Researcher: The target is a bacterial metal-sulfur cluster assembly factor: MPMNEEQIMTALEEVIDPEIGINIVDLGLVYGIEDKGNGNVVVEMTLTIPECPLVDQIVADVKKAAESVEEIEQAEVKLVFEPKWTPALISDDAREQIRARQMSAT

The starting design is an 84-residue minibinder: NSKYRKQYQFMFEYLLREFNKKRYLVENYKKLSRKELEKVFNDLMEDIFFLDLYFKRSGDIRFKKLKERYEKLLEKAKRILESQ

A model of the two together, with the target as the first chain:
């Protein structure tokens, strides 16, 4: 079966950035999904913090989430730091969550 | 002496440029609609969240000092919005 990027992205919405508590898709951390064929994919992603102490956990969670999709046999995670991530990539829904936290902290 | 010093420097420079842009917008608020000023206010709150995060993770005092400048600008934007 051909790779379904939408299904993979939906599965990745279950992966939470532990520093922020918001899913990695809404944070704009997933740069792309490459179809290698035969159920093999590469998830290209970045991090909000250059030195993330929980990077191994995030990578494992991404791999597991992508592999939960029926047609996927194996997912590999490729961490990249170009293009550089900025808060401008955050979705509107995640921006609301961040602002709500800032308002309750005042 | 972080291994990620270049990445933190990039984020600091990015947030400083964003501060200067937003300061200009707030100082010239009469050229903005209420919705545009509200967006500036919201963007300031979001930037403050990341400045706090980056200070806590890097220990680089420049993030804390820039956060304090952002907070003053946020308060100015808030007062203008309340006056409209």
């Amino acid at each position: 079966m051909p790779m379904n990027e939408e299904q993979i992205m939906t599965a990745l919405e279950e992966v939470i950035d532990p520093e922020i508590g918001i899913n990695i898709v809404d944070l704009g951390l997933v740069y792309g999904i490459e179809d290698k064929g035969n159920g093999n994919v590469v998830v290209e992603m970045t991090l909000t913090i250059p030195e993330c102490p929980l990077v191994d956990q995030i990578v494992a969670d991404v791999k597991k989430a992508a592999e939960s999709v029926e047609e996927i046999e194996q997912a590999e995670v490729k961490l990249v730091f170009e293009p550089k991530w900025t808060p401008a990539l955050i979705s509107d829904d995640a921006r609301e969550q961040i602002r709500a936290r800032q308002m309750s902290a005042t | 002496n972080s291994k990620y010093r270049k990445q933190y420097q990039f984020m600091f420079e990015y947030l400083l440029r964003e501060f200067n842009k937003k300061r200009y917008l707030v100082e010239n608020y009469k050229k903005l609609s209420r919705k545009e000023l509200e967006k500036v206010f919201n963007d300031l709150m979001e930037d403050i969240f990341f400045l706090d995060l980056y200070f806590k993770r890097s220990g680089d005092i420049r993030f804390k000092k820039l956060k304090e400048r952002y907070e003053k600008l946020l308060e100015k934007a808030k007062r203008i919005l309340e006056s409209q």

How does it sit?

Modeller: All structures and outcomes here are computed predictions about the interface, not measurements. On the binder's first helix, Tyr4, Gln7 and Tyr8 gather around target Pro50, while Phe10, Met11 and Tyr14 follow the target loop from Lys84 to Pro87. On its second helix, Asn42, Met45 and Glu46 face the target helix bearing Arg99. Binder Phe49, Phe50 and Leu53 surround target Ile20, and binder Tyr54 and Arg57 add polar contacts.

Researcher: What happens with Tyr8 to Ile and Phe49 to Trp in the binder?

Modeller: The pair is predicted to impair binding greatly. Ile8 loses the tyrosine's hold on target Pro50 and Glu51, while Trp49 keeps target Ile20, Ile98 and Gln102. Binder Phe50 also leaves target Ile20, and new hydrogen bonds elsewhere apparently do not compensate. Neither replacement can be blamed alone.

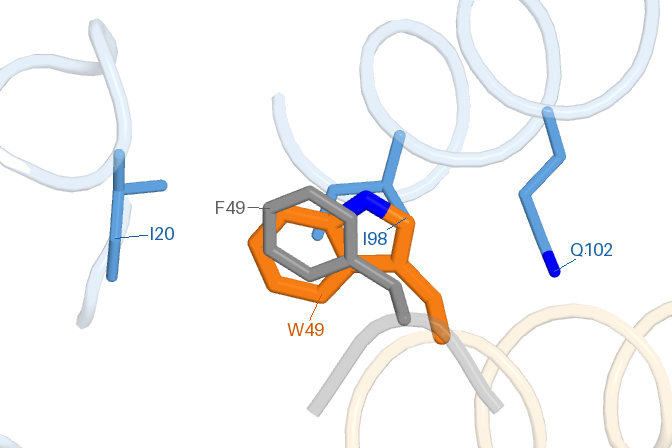
Binder Phe49 to Trp beside target Ile20, Ile98 and Gln102, with the old side chain gray, the new orange and the target's residues blue. Only one of the repeated predictions is pictured each time, with dashes for its possible hydrogen bonds; the discussion ignores those that don't recur across predictions.

Researcher: And Phe10 to Met?

Modeller: This is predicted to impair binding severely. The ring lies against target Lys84 and Thr86, whereas methionine reaches only Lys84, and binder Tyr8 stops resting against target Glu51. A broad ring probably covers this loop better than a flexible chain.

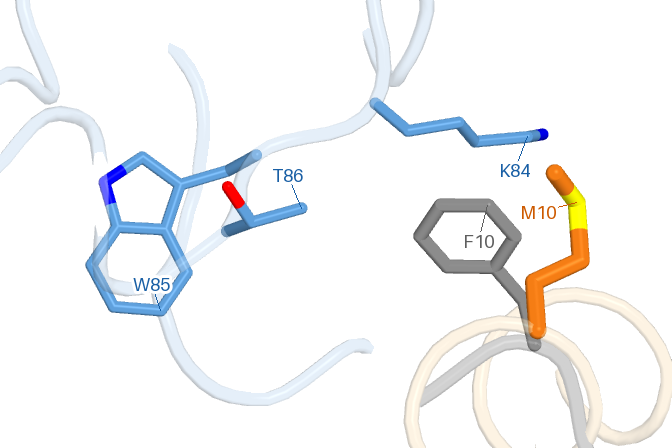
Binder Phe10 to Met, with target Lys84, Trp85 and Thr86.

Researcher: What about Glu46 to Gln with Arg57 to Ala?

Modeller: Together they impair predicted binding. Gln46 still touches target Arg95 but loses the salt bridges to Arg95 and Arg99. Ala57 keeps target Ile49 but gives up Pro53 and the salt bridge to Glu19. Charge pairing seems to matter, though each position's share is unknown.

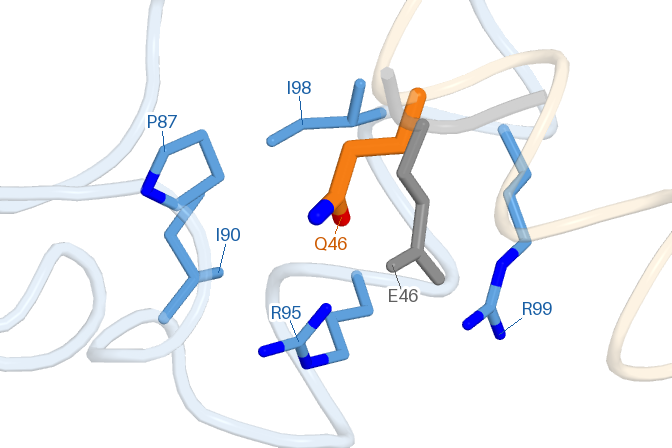
Binder Glu46 to Gln, near target Arg95 and Arg99.

Researcher: How does Met45 to Tyr fare?

Modeller: Predicted binding is heavily impaired. Tyrosine stays against target Arg99 but trades Met103 for Gln102, and binder Glu46 loses its packing against that arginine. The rigid ring may fit poorly here.

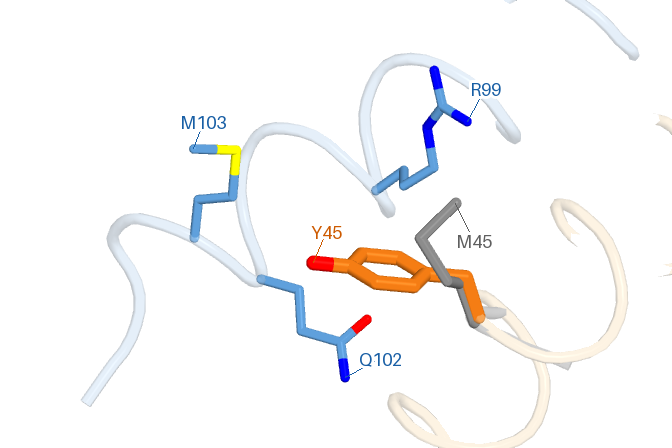
Binder Met45 to Tyr, with target Arg99, Gln102 and Met103.

Researcher: Suppose the candidate has Gln7 to Phe and Phe49 to Gln.

Modeller: That is expected to impair binding greatly. Originally Gln7 meets target Pro50, and Phe49 meets target Ile20, Ile98 and Gln102. This candidate cannot be placed reliably, so its contacts offer no explanation, although a polar amide is plausibly a poor partner for isoleucines.

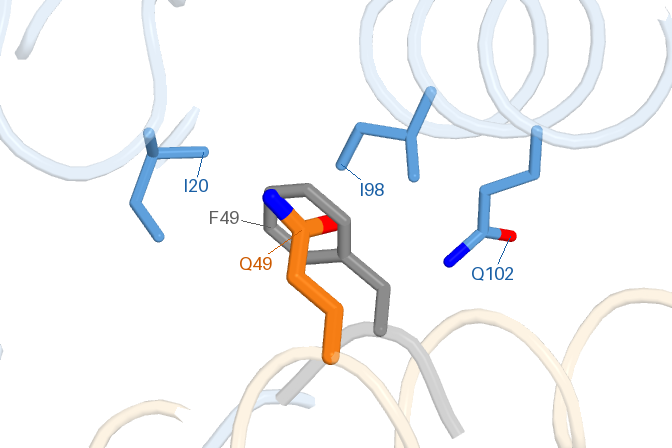
Binder Phe49 to Gln, with target Ile20, Ile98 and Gln102.

Researcher: And Asn42 to Tyr with Phe50 to Leu?

Modeller: A large impairment of binding is predicted. Position 42 touches target Arg99 either way. Leu50 retains target Trp85 and Pro87 but loses Ile20, Ile90 and Ile98. Leucine may underfill this hydrophobic site, though its effect cannot be separated from the tyrosine's.

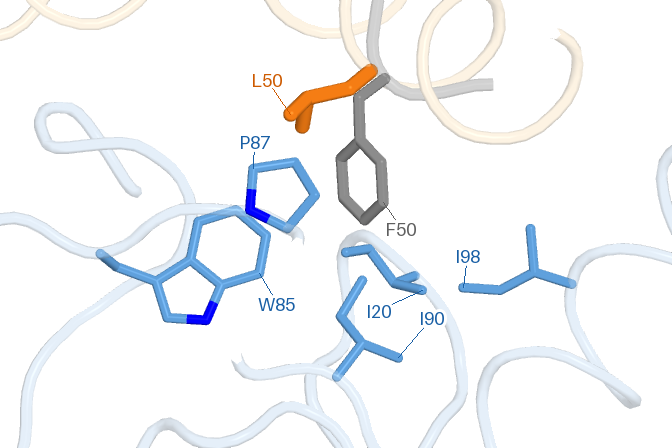
Binder Phe50 to Leu, among target Ile20, Trp85, Pro87, Ile90 and Ile98.

Researcher: What does Met45 to Ile do?

Modeller: It is predicted to improve binding. Isoleucine keeps target Arg99 and Met103 and adds Gln102, which binder Ile48 now touches too. A compact, branched hydrophobe seems to nestle well against this helix. This candidate replaces the starting design as the current lead, carrying Ile45 forward.

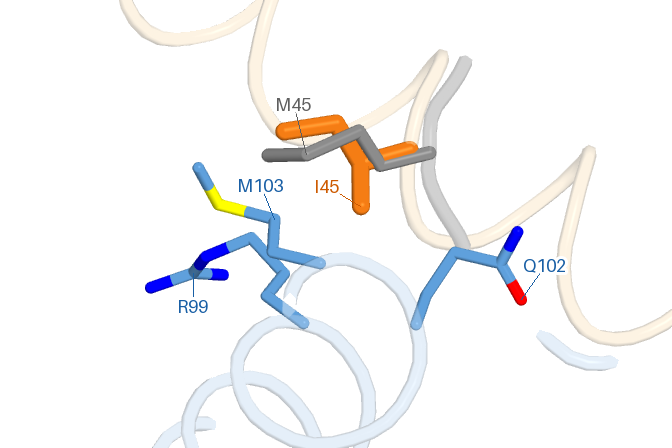
Binder Met45 to Ile, with target Arg99, Gln102 and Met103.

Researcher: And Ile45 to Ser?

Modeller: Serine sharply impairs modelled binding. It keeps only target Arg99, losing Gln102 and Met103. Binder Glu46 also loses its salt bridge to that arginine, and binder Ile48 leaves target Gln102. Serine is probably too small and polar to support this patch.

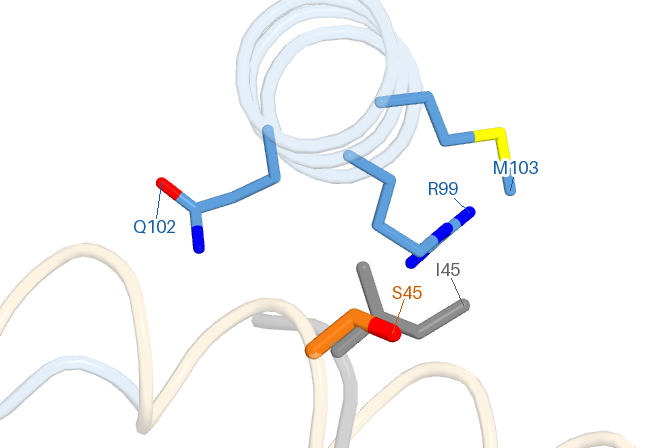
Binder Ile45 to Ser, with target Arg99, Gln102 and Met103.

Researcher: What about Asn42 to Gln?

Modeller: Predicted binding is essentially unchanged. Both amides rest against target Arg99, so the extra length seems to add nothing. Asn42 stays.

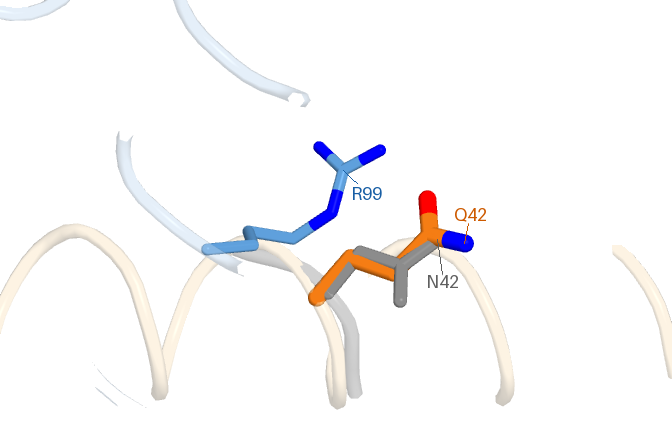
Binder Asn42 to Gln, beside target Arg99.

Researcher: And Met11 to Phe together with Asn42 to Gln?

Modeller: This combination is predicted to impair binding. Position 11 shifts from target Pro87 to Pro50 and Trp85, while Gln42 keeps target Arg99. Since Gln42 alone is neutral, the phenylalanine is the likely cause, perhaps because its ring cannot settle where methionine does.

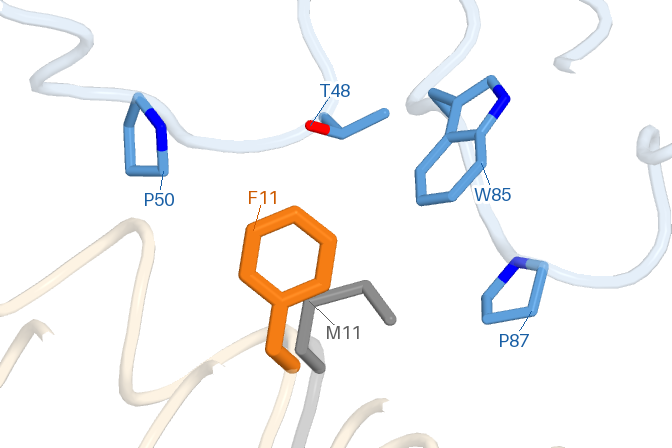
Binder Met11 to Phe, with target Thr48, Pro50, Trp85 and Pro87.

Researcher: How about Ile45 to Asn?

Modeller: Binding is predicted to be greatly impaired. Packing against target Arg99, Gln102 and Met103 gives way to a backbone hydrogen bond with Gln102. Binder Ile48 loses that glutamine, and binder Tyr8 its hydrogen bond to target Glu51. A polar side chain again seems a poor substitute for hydrophobic surface.

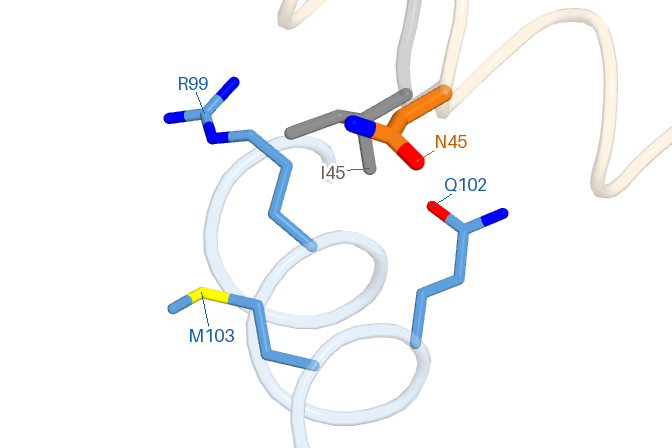
Binder Ile45 to Asn, with target Arg99, Gln102 and Met103.

Researcher: What comes of Ile48 to Val?

Modeller: It leaves predicted binding about level. Valine still reaches target Gln102, suggesting that isoleucine's extra carbon is dispensable. Binder Met11 gains target Trp85 without evident benefit, and the current lead stands.

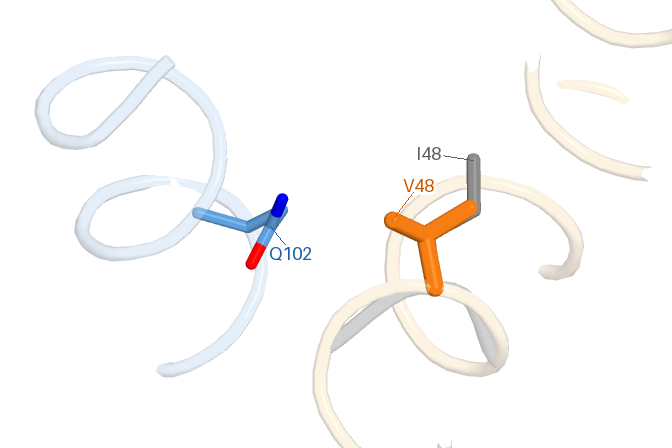
Binder Ile48 to Val, beside target Gln102.

Researcher: And Gln7 to Met?

Modeller: No real change in binding is expected. Methionine keeps target Pro50 and adds Phe81, but an added contact need not bring a gain. Gln7 is retained.

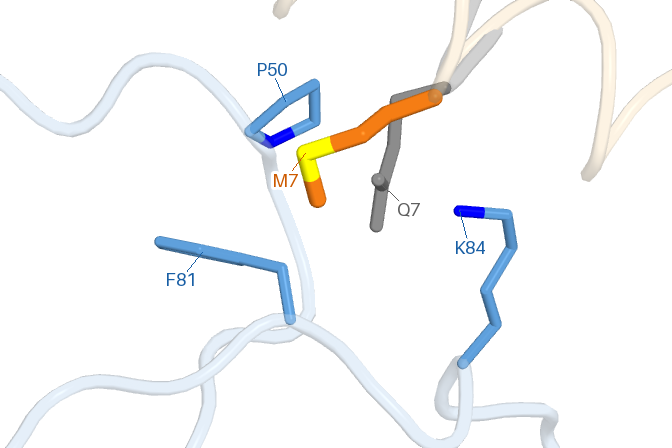
Binder Gln7 to Met, with target Pro50, Phe81 and Lys84.

Researcher: What about Ile48 to Val with Phe49 to Tyr?

Modeller: Modelled binding holds about steady. Val48 keeps target Gln102, and Tyr49 covers target Ile20, Ile98 and Gln102 as phenylalanine does. The shared ring probably does the work, with the hydroxyl tolerated. Neither replacement is kept.

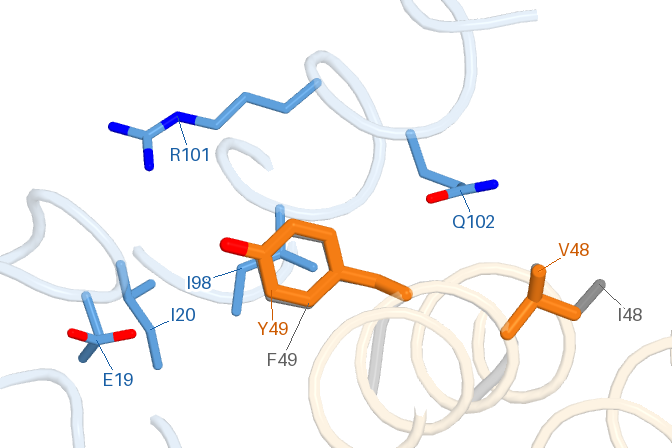
Binder Phe49 to Tyr and Ile48 to Val, near target Ile20, Ile98 and Gln102.

Researcher: And Phe49 to Gln with Arg57 to His?

Modeller: These are predicted to impair binding severely. They remove the ring over target Ile20 and Ile98 and the arginine paired with target Glu19. Either loss could matter, but the modelled arrangement is too uncertain to show the new contacts.

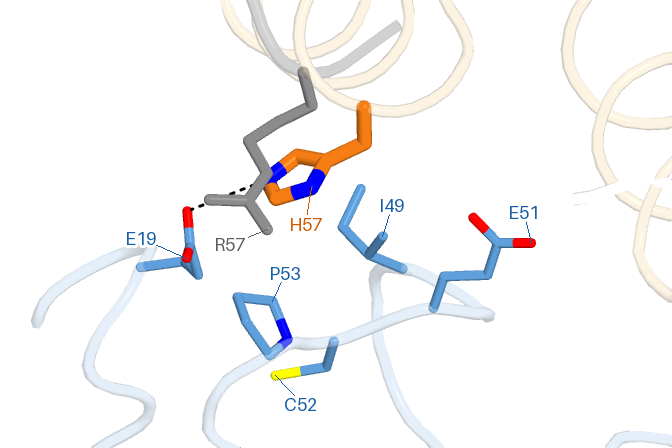
Binder Arg57 to His, near target Glu19, Ile49 and Pro53.

Researcher: How do Tyr14 to Trp and Leu53 to Phe fare?

Modeller: Together they improve predicted binding. Trp14 keeps target Thr86 and Pro87, and nearby binder Met11 gains target Trp85. Phe53 retains target Ile20 and Ile49 and extends to Glu19 and Thr48. Broader aromatic coverage may explain the gain, though neither replacement is isolated. Both enter the current lead.

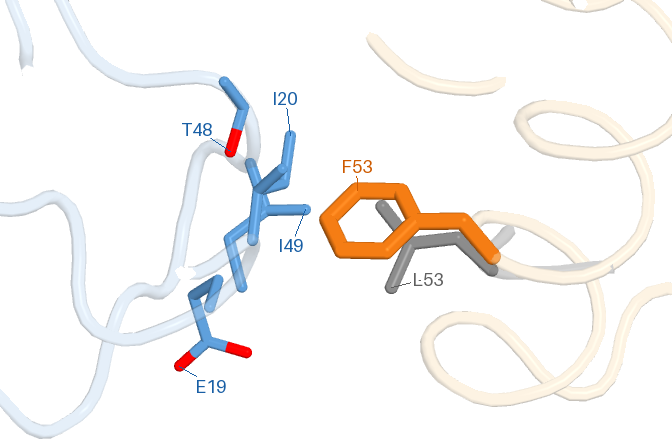
Binder Leu53 to Phe, with target Glu19, Ile20, Thr48 and Ile49.

Researcher: And Phe53 to Ile?

Modeller: That is predicted to impair binding, so Phe53 stays. Isoleucine holds only target Ile49, losing Glu19, Ile20 and Thr48, and binder Ile48 parts from target Gln102. The ring seems to bridge these target loops in a way isoleucine cannot.

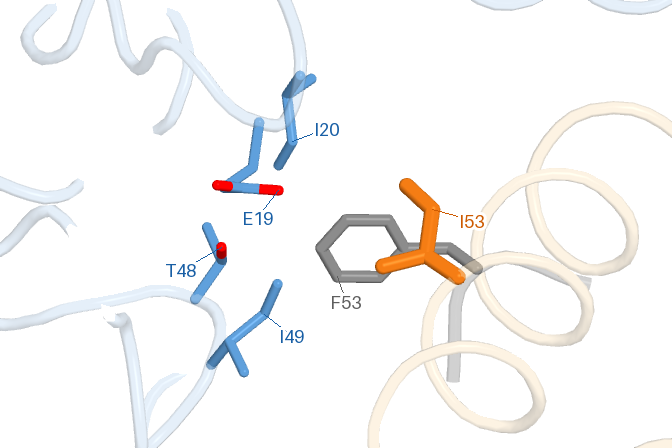
Binder Phe53 to Ile, with target Glu19, Ile20, Thr48 and Ile49.

Researcher: Which design is best overall?

Modeller: The one carrying Tyr14 to Trp, Met45 to Ile and Leu53 to Phe. Its interface is confidently modelled, and its predicted binding is greatly improved over the start. Its sequence is: NSKYRKQYQFMFEWLLREFNKKRYLVENYKKLSRKELEKVFNDLIEDIFFLDFYFKRSGDIRFKKLKERYEKLLEKAKRILESQ

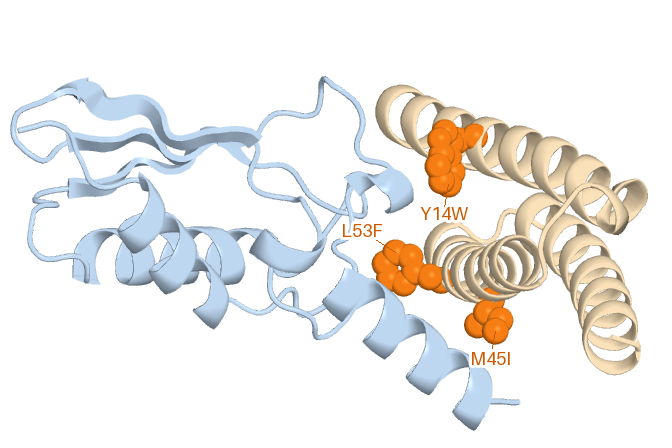
The final complex, with the target pale blue, the binder pale orange and side chains that differ from the start as orange spheres.

Researcher: What does this target want from a binder?

Modeller: The predictions favor aromatic rings around target Ile20: Phe or Tyr at binder position 49, and Phe at 50 and 53. At binder position 45 they favor isoleucine over methionine, and disfavor tyrosine, serine and asparagine strongly. Along the target loop from Lys84 to Pro87, they favor binder Phe10 and Met11, with Trp14 supported only alongside Phe53.

They also favor complementary charges, with binder Glu46 facing target Arg95 and Arg99, and binder Arg57 facing target Glu19. Binder positions 7, 42 and 48 tolerate methionine, glutamine and valine respectively. On the evidence of paired replacements only, the predictions argue against neutralizing those charges or removing the rings at binder positions 8, 49 and 50.